# Antibody variants against ribosomal protein eL32

The target is human large ribosomal subunit protein eL32: AALRPLVKPKIVKKRTKKFIRHQSDRYVKIKRNWRKPRGIDNRVRRRFKGQILMPNIGYGSNKKTKHMLPSGFRKFLVHNVKELEVLLMCNKSYCAEIAHNVSSKNRKAIVERAAQLAIRVTNPNARLRSEENE

The starting antibody Fv, numbered sequentially along each chain: VH: EVQLVQSGAEVKKPGESLKISCKGSGYSFAKYLIGWVRQMPGKGLEWMGIILPESGLTRYSPSFQGQVTISADKSITTAYLQWSSLKASDTAMYYCARTGYGGALAYWGQGTLVTVSS VL: DIVMTQTPLSSPVTLGQPASISCRSSQSLQLLEGIYELSWLQQRPGQPPRLLIYDASNRASGVPDRFSGSGAGTDFTLKISRVEAEDVGVYYCMQTLQYPYTFGGGTKVEIK

This is the structural model for those sequences.
Amino acid sequence: AALRPLVKPKIVKKRTKKFIRHQSDRYVKIKRNWRKPRGIDNRVRRRFKGQILMPNIGYGSNKKTKHMLPSGFRKFLVHNVKELEVLLMCNKSYCAEIAHNVSSKNRKAIVERAAQLAIRVTNPNARLRSEENE
Amino acid sequence: EVQLVQSGAEVKKPGESLKISCKGSGYSFAKYLIGWVRQMPGKGLEWMGIILPESGLTRYSPSFQGQVTISADKSITTAYLQWSSLKASDTAMYYCARTGYGGALAYWGQGTLVTVSS
Amino acid sequence: DIVMTQTPLSSPVTLGQPASISCRSSQSLQLLEGIYELSWLQQRPGQPPRLLIYDASNRASGVPDRFSGSGAGTDFTLKISRVEAEDVGVYYCMQTLQYPYTFGGGTKVEIK
């Protein structure tokens, strides 16, 4: 039978540079975390040519590629063990990623369940122990 | 101790139906994927498909899709492989195996020999 | 489907000598950085298969340390450092990266 290669969608990044705060490169007290300039004469706020760019919604990534690993595989965000079943019906191009608002107890349960279901997890908090292989 | 115990050898004629079984013990049966593997006489191993007994969700190898039915009854911790109409080419040893970490087949049944002859 | 190719088809070995079995896949078995979905099975004559190695290099419970697995990407190797009489049988590699799961054609290890 003919092999079916995994199809990797093209990832288009609209901006690769981090948004930095105006004048953070000149003053130690100005941290690089973005803050909208509010001064009446500020050239960045007024969007003068040659000035740094401000964040806006247009820089958002395409929905299909937004959370994609560099290899082109998608992560599937899970909040509980029940959501892992969706991945059973997919090819291996999806890895599970546990939402960071999930408690450590529930995270351990999700990691254990994923191992039972043969699903890899990209962000486990604890080392998974395989009872079958000990 | 994890154990998978399969039903006994079967001798059948073409066109007959057959359901063979794989009873799991020593673990939470419904929670783990169970797969079926065919080994034709003198040949290698072929993955047929897999079931999650808890939900009944199945995945079949394309070579076996529509040729067999994989099912499970979690109340008696048993998985099944079923043909509606056997062919002589179905003569083989059939294994059940429980998947583990990374999809590895960590535990195997003893096998069920199915012989289909006129 | 990922095609798995094993060499040699047969490996006659003198007792106490090493054996080496090669497995190649038609595409990389890497799921994530450092994670390879490749296992090795042993089938002794008249017995069901037995898991030897998972994740390319990890020995399953109860497997003697004379068995070792290595490899990355598309090329994997199972080594038996000193072949014993009970090691006679057929060895299979198996990929579990994507459905359908597929096996290599097998390598028969026998004592000469």

Every structure and binding outcome here is a computed prediction; none has been measured.

## CDR-H3 and the surroundings of target Arg120

Heavy-chain Gly103, in CDR-H3, only grazes target Ala118. Does a variant with threonine in its place deserve priority?

Result: Yes; predicted binding rises. The pose shifts and Thr103 rests against Ala118, probably filling space that glycine leaves empty. This variant becomes the parent sequence.

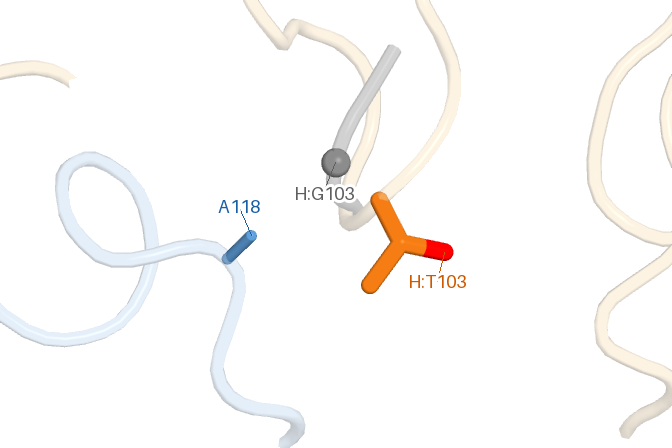
Threonine in place of heavy-chain Gly103 near target Ala118, with the old residue gray, the new one orange and the target blue. Dashes in these pictures mark polar contacts in a single prediction; only those that persist from model to model count as bonds in the text.

Light-chain Tyr54, in the framework, has no stable contact with the target. How does glutamine in its place compare with the parent sequence?

Result: It is predicted to underperform slightly and is dropped. Gln54 brushes target Arg120, while heavy-chain Leu33 and Thr103 lose target Leu117 and Ala118. Tyrosine may help indirectly by supporting nearby loops.

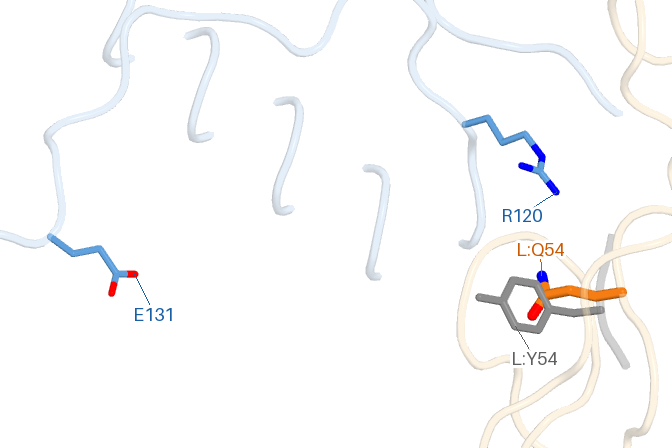
Glutamine in place of light-chain Tyr54, with target Arg120 and Glu131.

Heavy-chain Gly100, in CDR-H3, also lacks a lasting contact. True or false: isoleucine in its place leaves predicted binding about equal?

Result: False; modelled binding is worse, so glycine stays. Ile100 just reaches target Ala118, but heavy-chain Thr103 loses that residue, heavy-chain Leu33 loses target Leu117, and light-chain Leu31 loses target Arg120. The branched side chain may crowd or reshape the loop.

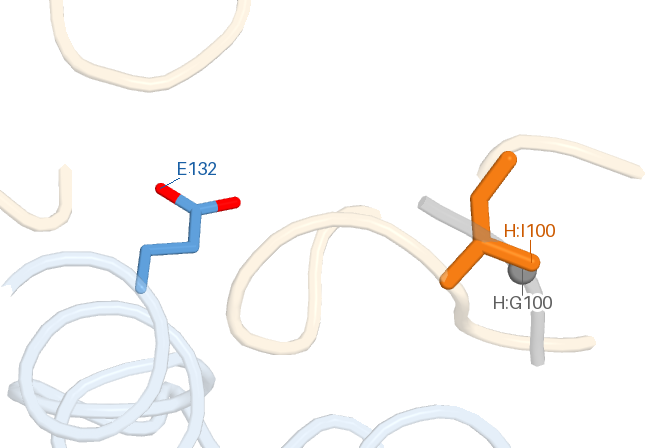
Isoleucine in place of heavy-chain Gly100, with target Glu132.

Light-chain Ile35, in CDR-L1, lightly touches target Arg120. Is tyrosine in its place better or worse?

Result: Neither; predicted binding looks about equal, and isoleucine stays. In a shifted pose, Tyr35 lies against Arg120, but light-chain Glu37 loses its salt bridge to that arginine. Gain and loss may cancel.

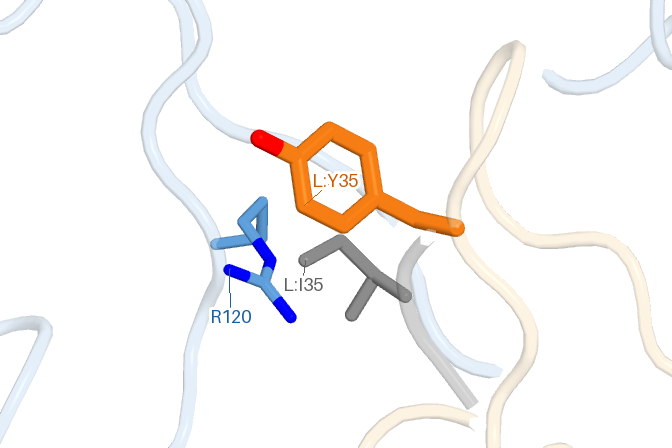
Tyrosine in place of light-chain Ile35, with target Arg120.

## The light chain and the target loop around Asn91

In CDR-L3, light-chain Gln98 skims target Asn91, Lys92 and Ser93, while light-chain Tyr99 shares a backbone hydrogen bond with Asn91. Should glutamate in place of Gln98, together with phenylalanine in place of Tyr99, take priority?

Result: There is no particular reason; predicted binding is essentially unchanged, and the parent sequence stands. Glu98 meets target Leu6. Phe99 leans on Asn91 and keeps the backbone bond, which needs no tyrosine hydroxyl.

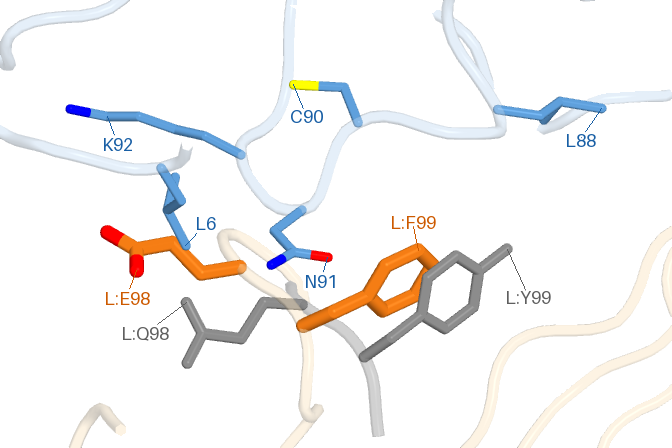
Glutamate and phenylalanine in place of light-chain Gln98 and Tyr99, with target Leu6, Asn91 and Lys92.

How does a variant fare with isoleucine in place of light-chain Tyr54, which has no regular target partner, and serine in place of light-chain Tyr99, whose backbone bonds to target Asn91?

Result: It is expected to match the parent sequence and is not kept. The pose shifts, Ile54 stays clear of the target, and Ser99 contacts Asn91 with the backbone bond intact. Position 99 apparently needs no aromatic ring.

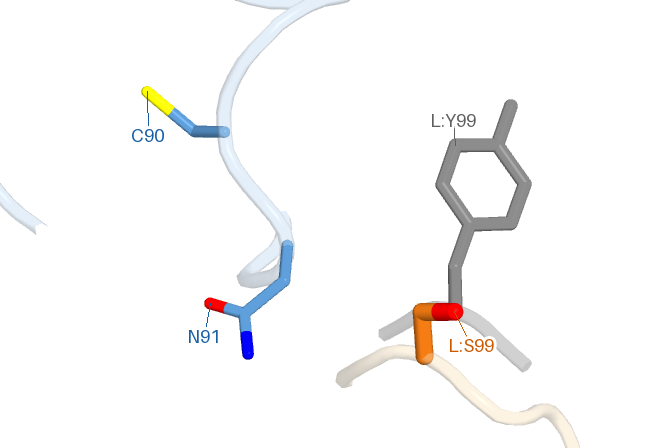
Serine in place of light-chain Tyr99, with target Cys90 and Asn91.

Light-chain Gln30 and Glu33, in CDR-L1, both touch target Leu3. True or false: valine in place of Gln30 plus tryptophan in place of Glu33 leaves predicted binding about equal?

Result: True; computed binding is similar, and neither replacement is kept. The pose moves, with Val30 meeting target Ser71. Trp33 finds no consistent partner, so its large surface probably goes unused.

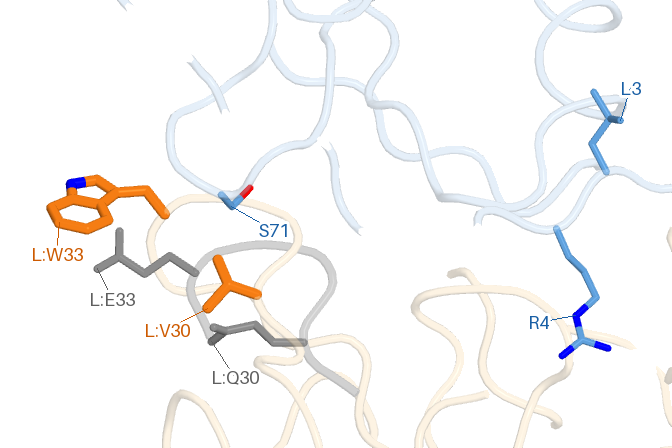
Valine and tryptophan in place of light-chain Gln30 and Glu33, with target Leu3, Arg4 and Ser71.

Light-chain Gln98 still skims target Asn91 through Ser93, and light-chain Tyr99 bonds to the Asn91 backbone. Is glutamate in place of Gln98 with lysine in place of Tyr99 better or worse?

Result: Better, by prediction, and this becomes the parent sequence. Glu98 forms a salt bridge with target Arg74 and lies against target Lys92. Lys99 keeps the backbone bond, rests on Asn91 and adds a hydrogen bond to the backbone of target Cys90. An acid suits this basic patch, and lysine can reach a backbone carbonyl, but this variant alone cannot divide the credit.

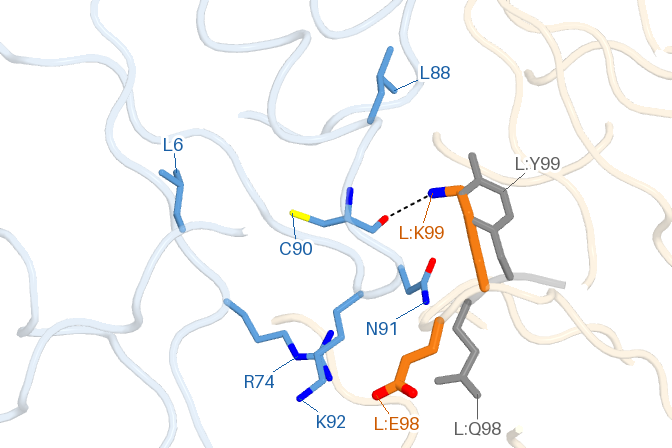
Glutamate and lysine in place of light-chain Gln98 and Tyr99, with target Arg74, Cys90, Asn91 and Lys92.

## CDR-L1 and the surface around target Cys95

Light-chain Glu33 has no persistent target contact in this parent sequence. Is aspartate in its place worth prioritizing?

Result: Yes, though predicted binding rises only slightly. The replacement joins the parent sequence. Asp33 keeps the charge on a shorter side chain and grazes target Leu69, too faint a contact to explain the gain clearly.

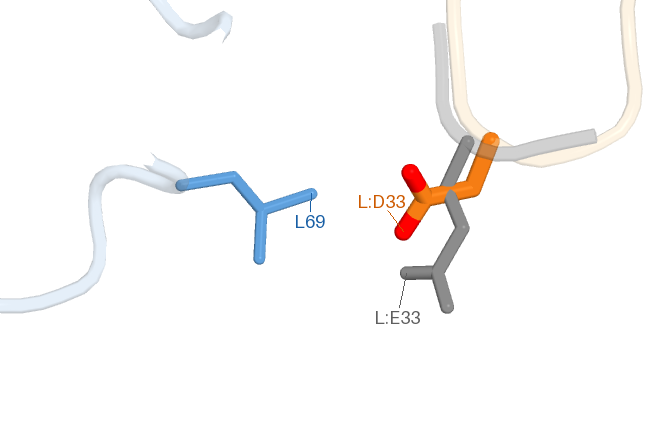
Aspartate in place of light-chain Glu33, with target Leu69.

Light-chain Leu31 nestles among target Arg74, Ser93, Cys95 and Arg120. How does aspartate in its place compare?

Result: It is predicted to underperform by a wide margin, so leucine stays. Asp31 forms a salt bridge with Arg120 but gives up leucine's packing, and light-chain Leu32 leaves target Cys95 and Thr122. Despite the flanking arginines, this site seems to need nonpolar bulk.

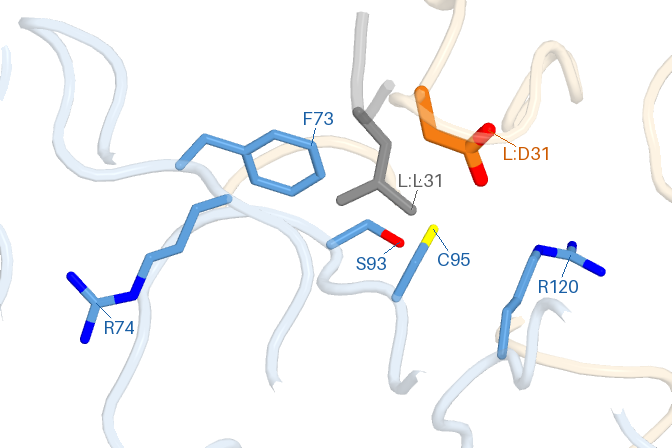
Aspartate in place of light-chain Leu31, with target Arg74, Ser93, Cys95 and Arg120.

True or false: isoleucine in place of light-chain Leu31, amid those same target residues, leaves predicted binding about equal?

Result: True; modelled binding is comparable, and the parent sequence stands. Ile31 retains target Arg74, Ser93 and Cys95, while light-chain Leu32 picks up target Arg120. Hydrophobic character appears to matter more than exact branching.

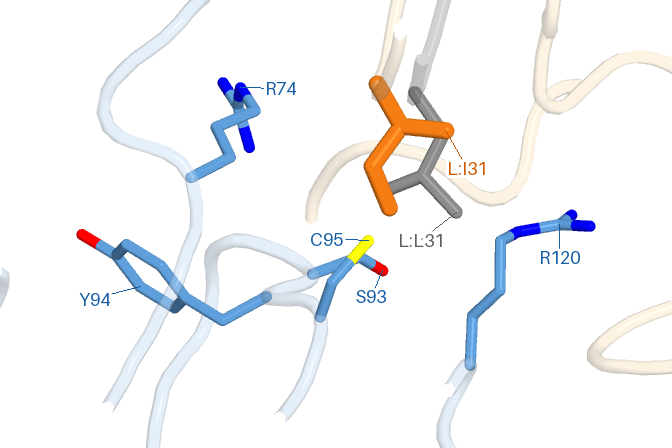
Isoleucine in place of light-chain Leu31, with target Arg74, Ser93, Cys95 and Arg120.

## Around target Arg74, Ala118 and Arg120

Light-chain Glu98 pairs with target Arg74 and touches target Lys92. Is glutamine in its place better or worse?

Result: Worse, by prediction, so glutamate stays. Gln98 still touches Lys92 but cannot form the salt bridge. This isolates a contribution from Glu98, probably through its charge. The benefit may depend on context, since glutamate beside light-chain Phe99 gives neither the bridge nor a gain.

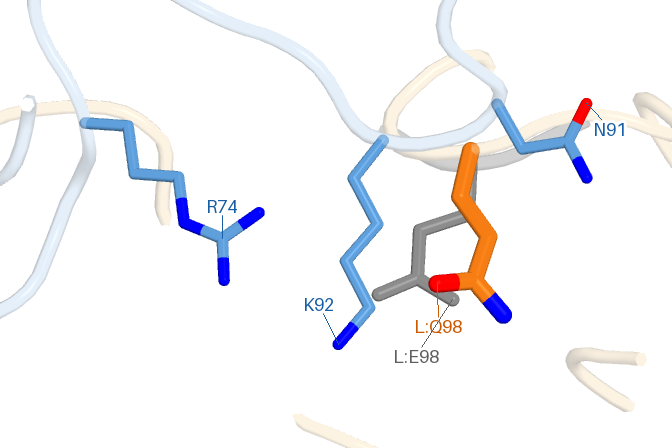
Glutamine in place of light-chain Glu98, with target Arg74, Asn91 and Lys92.

Light-chain Asp55, in CDR-L2, forms a salt bridge with target Arg120. Light-chain Leu97, in CDR-L3, rests on target Arg74 and hydrogen-bonds through its backbone to target Ser93. Should tryptophan in place of Asp55 with aspartate in place of Leu97 take priority?

Result: No; predicted binding falls sharply, and both replacements are dropped. The complex cannot be modelled reliably, so the new contacts are unknown. Losing the salt bridge, adding a bulky ring or removing leucine's packing could each contribute.

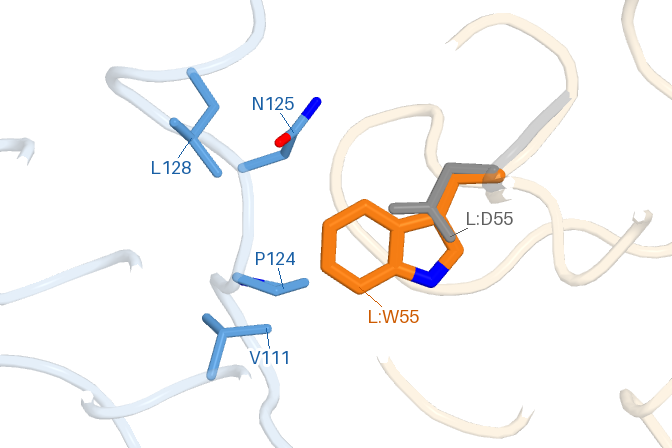
Tryptophan in place of light-chain Asp55, with the old binder overlaid on the new pose and target Val111, Pro124, Asn125 and Leu128 drawn.

Heavy-chain Thr103 sits against target Ala118. How does asparagine in its place compare?

Result: It is expected to match the parent sequence, and threonine stays. Asn103 brushes target Ser93 and Ala118, suggesting that another modest polar side chain can serve. The bridge from light-chain Glu98 to target Arg74 disappears without evident cost, so that bridge may not wholly explain glutamate's value.

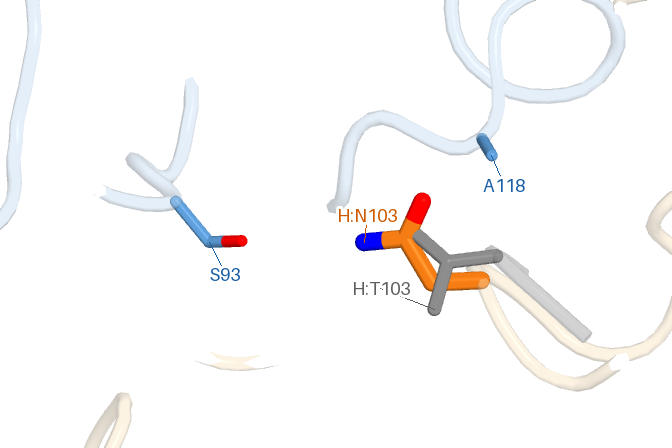
Asparagine in place of heavy-chain Thr103, with target Ser93 and Ala118.

Light-chain Ile35 now lies against target Arg120. True or false: aspartate in its place leaves predicted binding about equal?

Result: False; computed binding is worse, and isoleucine stays. Asp35 keeps the contact and adds a salt bridge to Arg120, but light-chain Leu32 loses target Thr122 and light-chain Glu98 loses its bridge to target Arg74. The added charge may disturb the surrounding fit more than it helps.

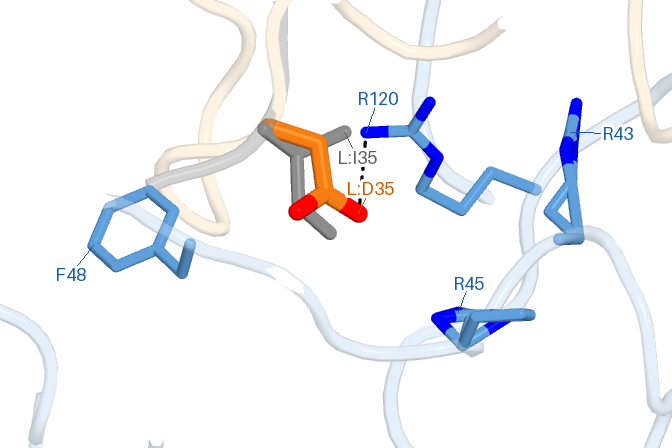
Aspartate in place of light-chain Ile35, with the old binder overlaid on the new pose and target Arg43, Arg45, Phe48 and Arg120 drawn.

## The whole interface

The best design overall: VH: EVQLVQSGAEVKKPGESLKISCKGSGYSFAKYLIGWVRQMPGKGLEWMGIILPESGLTRYSPSFQGQVTISADKSITTAYLQWSSLKASDTAMYYCARTGYGTALAYWGQGTLVTVSS VL: DIVMTQTPLSSPVTLGQPASISCRSSQSLQLLDGIYELSWLQQRPGQPPRLLIYDASNRASGVPDRFSGSGAGTDFTLKISRVEAEDVGVYYCMQTLEKPYTFGGGTKVEIK

It carries threonine in place of heavy-chain Gly103, and aspartate, glutamate and lysine in place of light-chain Glu33, Gln98 and Tyr99. It is predicted to bind far better than the starting design, with moderate confidence in the modelled interface.

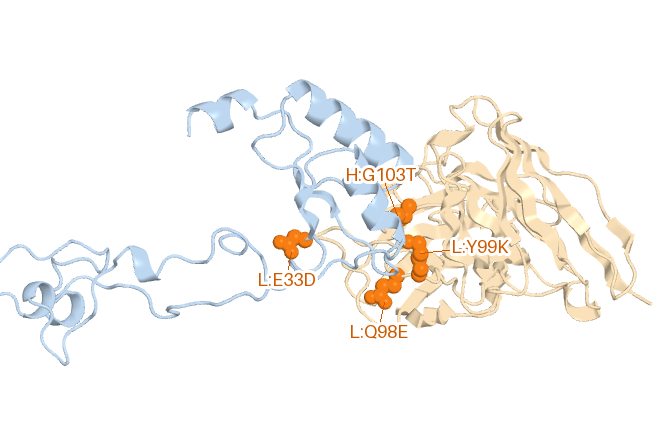
The final complex, with the target pale blue, the binder pale orange and side chains that differ from the start as orange spheres.

On the heavy chain, the predictions favor a modest side chain, threonine or asparagine, at position 103 beside target Ala118, and glycine over isoleucine at 100. Heavy-chain Leu33, Leu52 and Leu57 cover the hydrophobic patch of target Leu88, Met89 and Leu117. Heavy-chain Glu54 pairs with target Arg113, and heavy-chain Arg59 bonds to the target backbone. No variant tests these leucines or charged residues.

On the light chain, the predictions favor leucine or isoleucine at 31 against target Cys95, isoleucine or tyrosine at 35 against target Arg120, and, slightly, aspartate at 33. They also favor Glu98 with Lys99, facing target Arg74 and the loop from Cys90 to Lys92.

They argue against replacing light-chain Asp55 and Leu97 together with tryptophan and aspartate, and against aspartate at light-chain 31 or 35. Where a hydrophobic side chain already lies against target Arg120, trading it for an acid lowers predicted binding even though a salt bridge forms.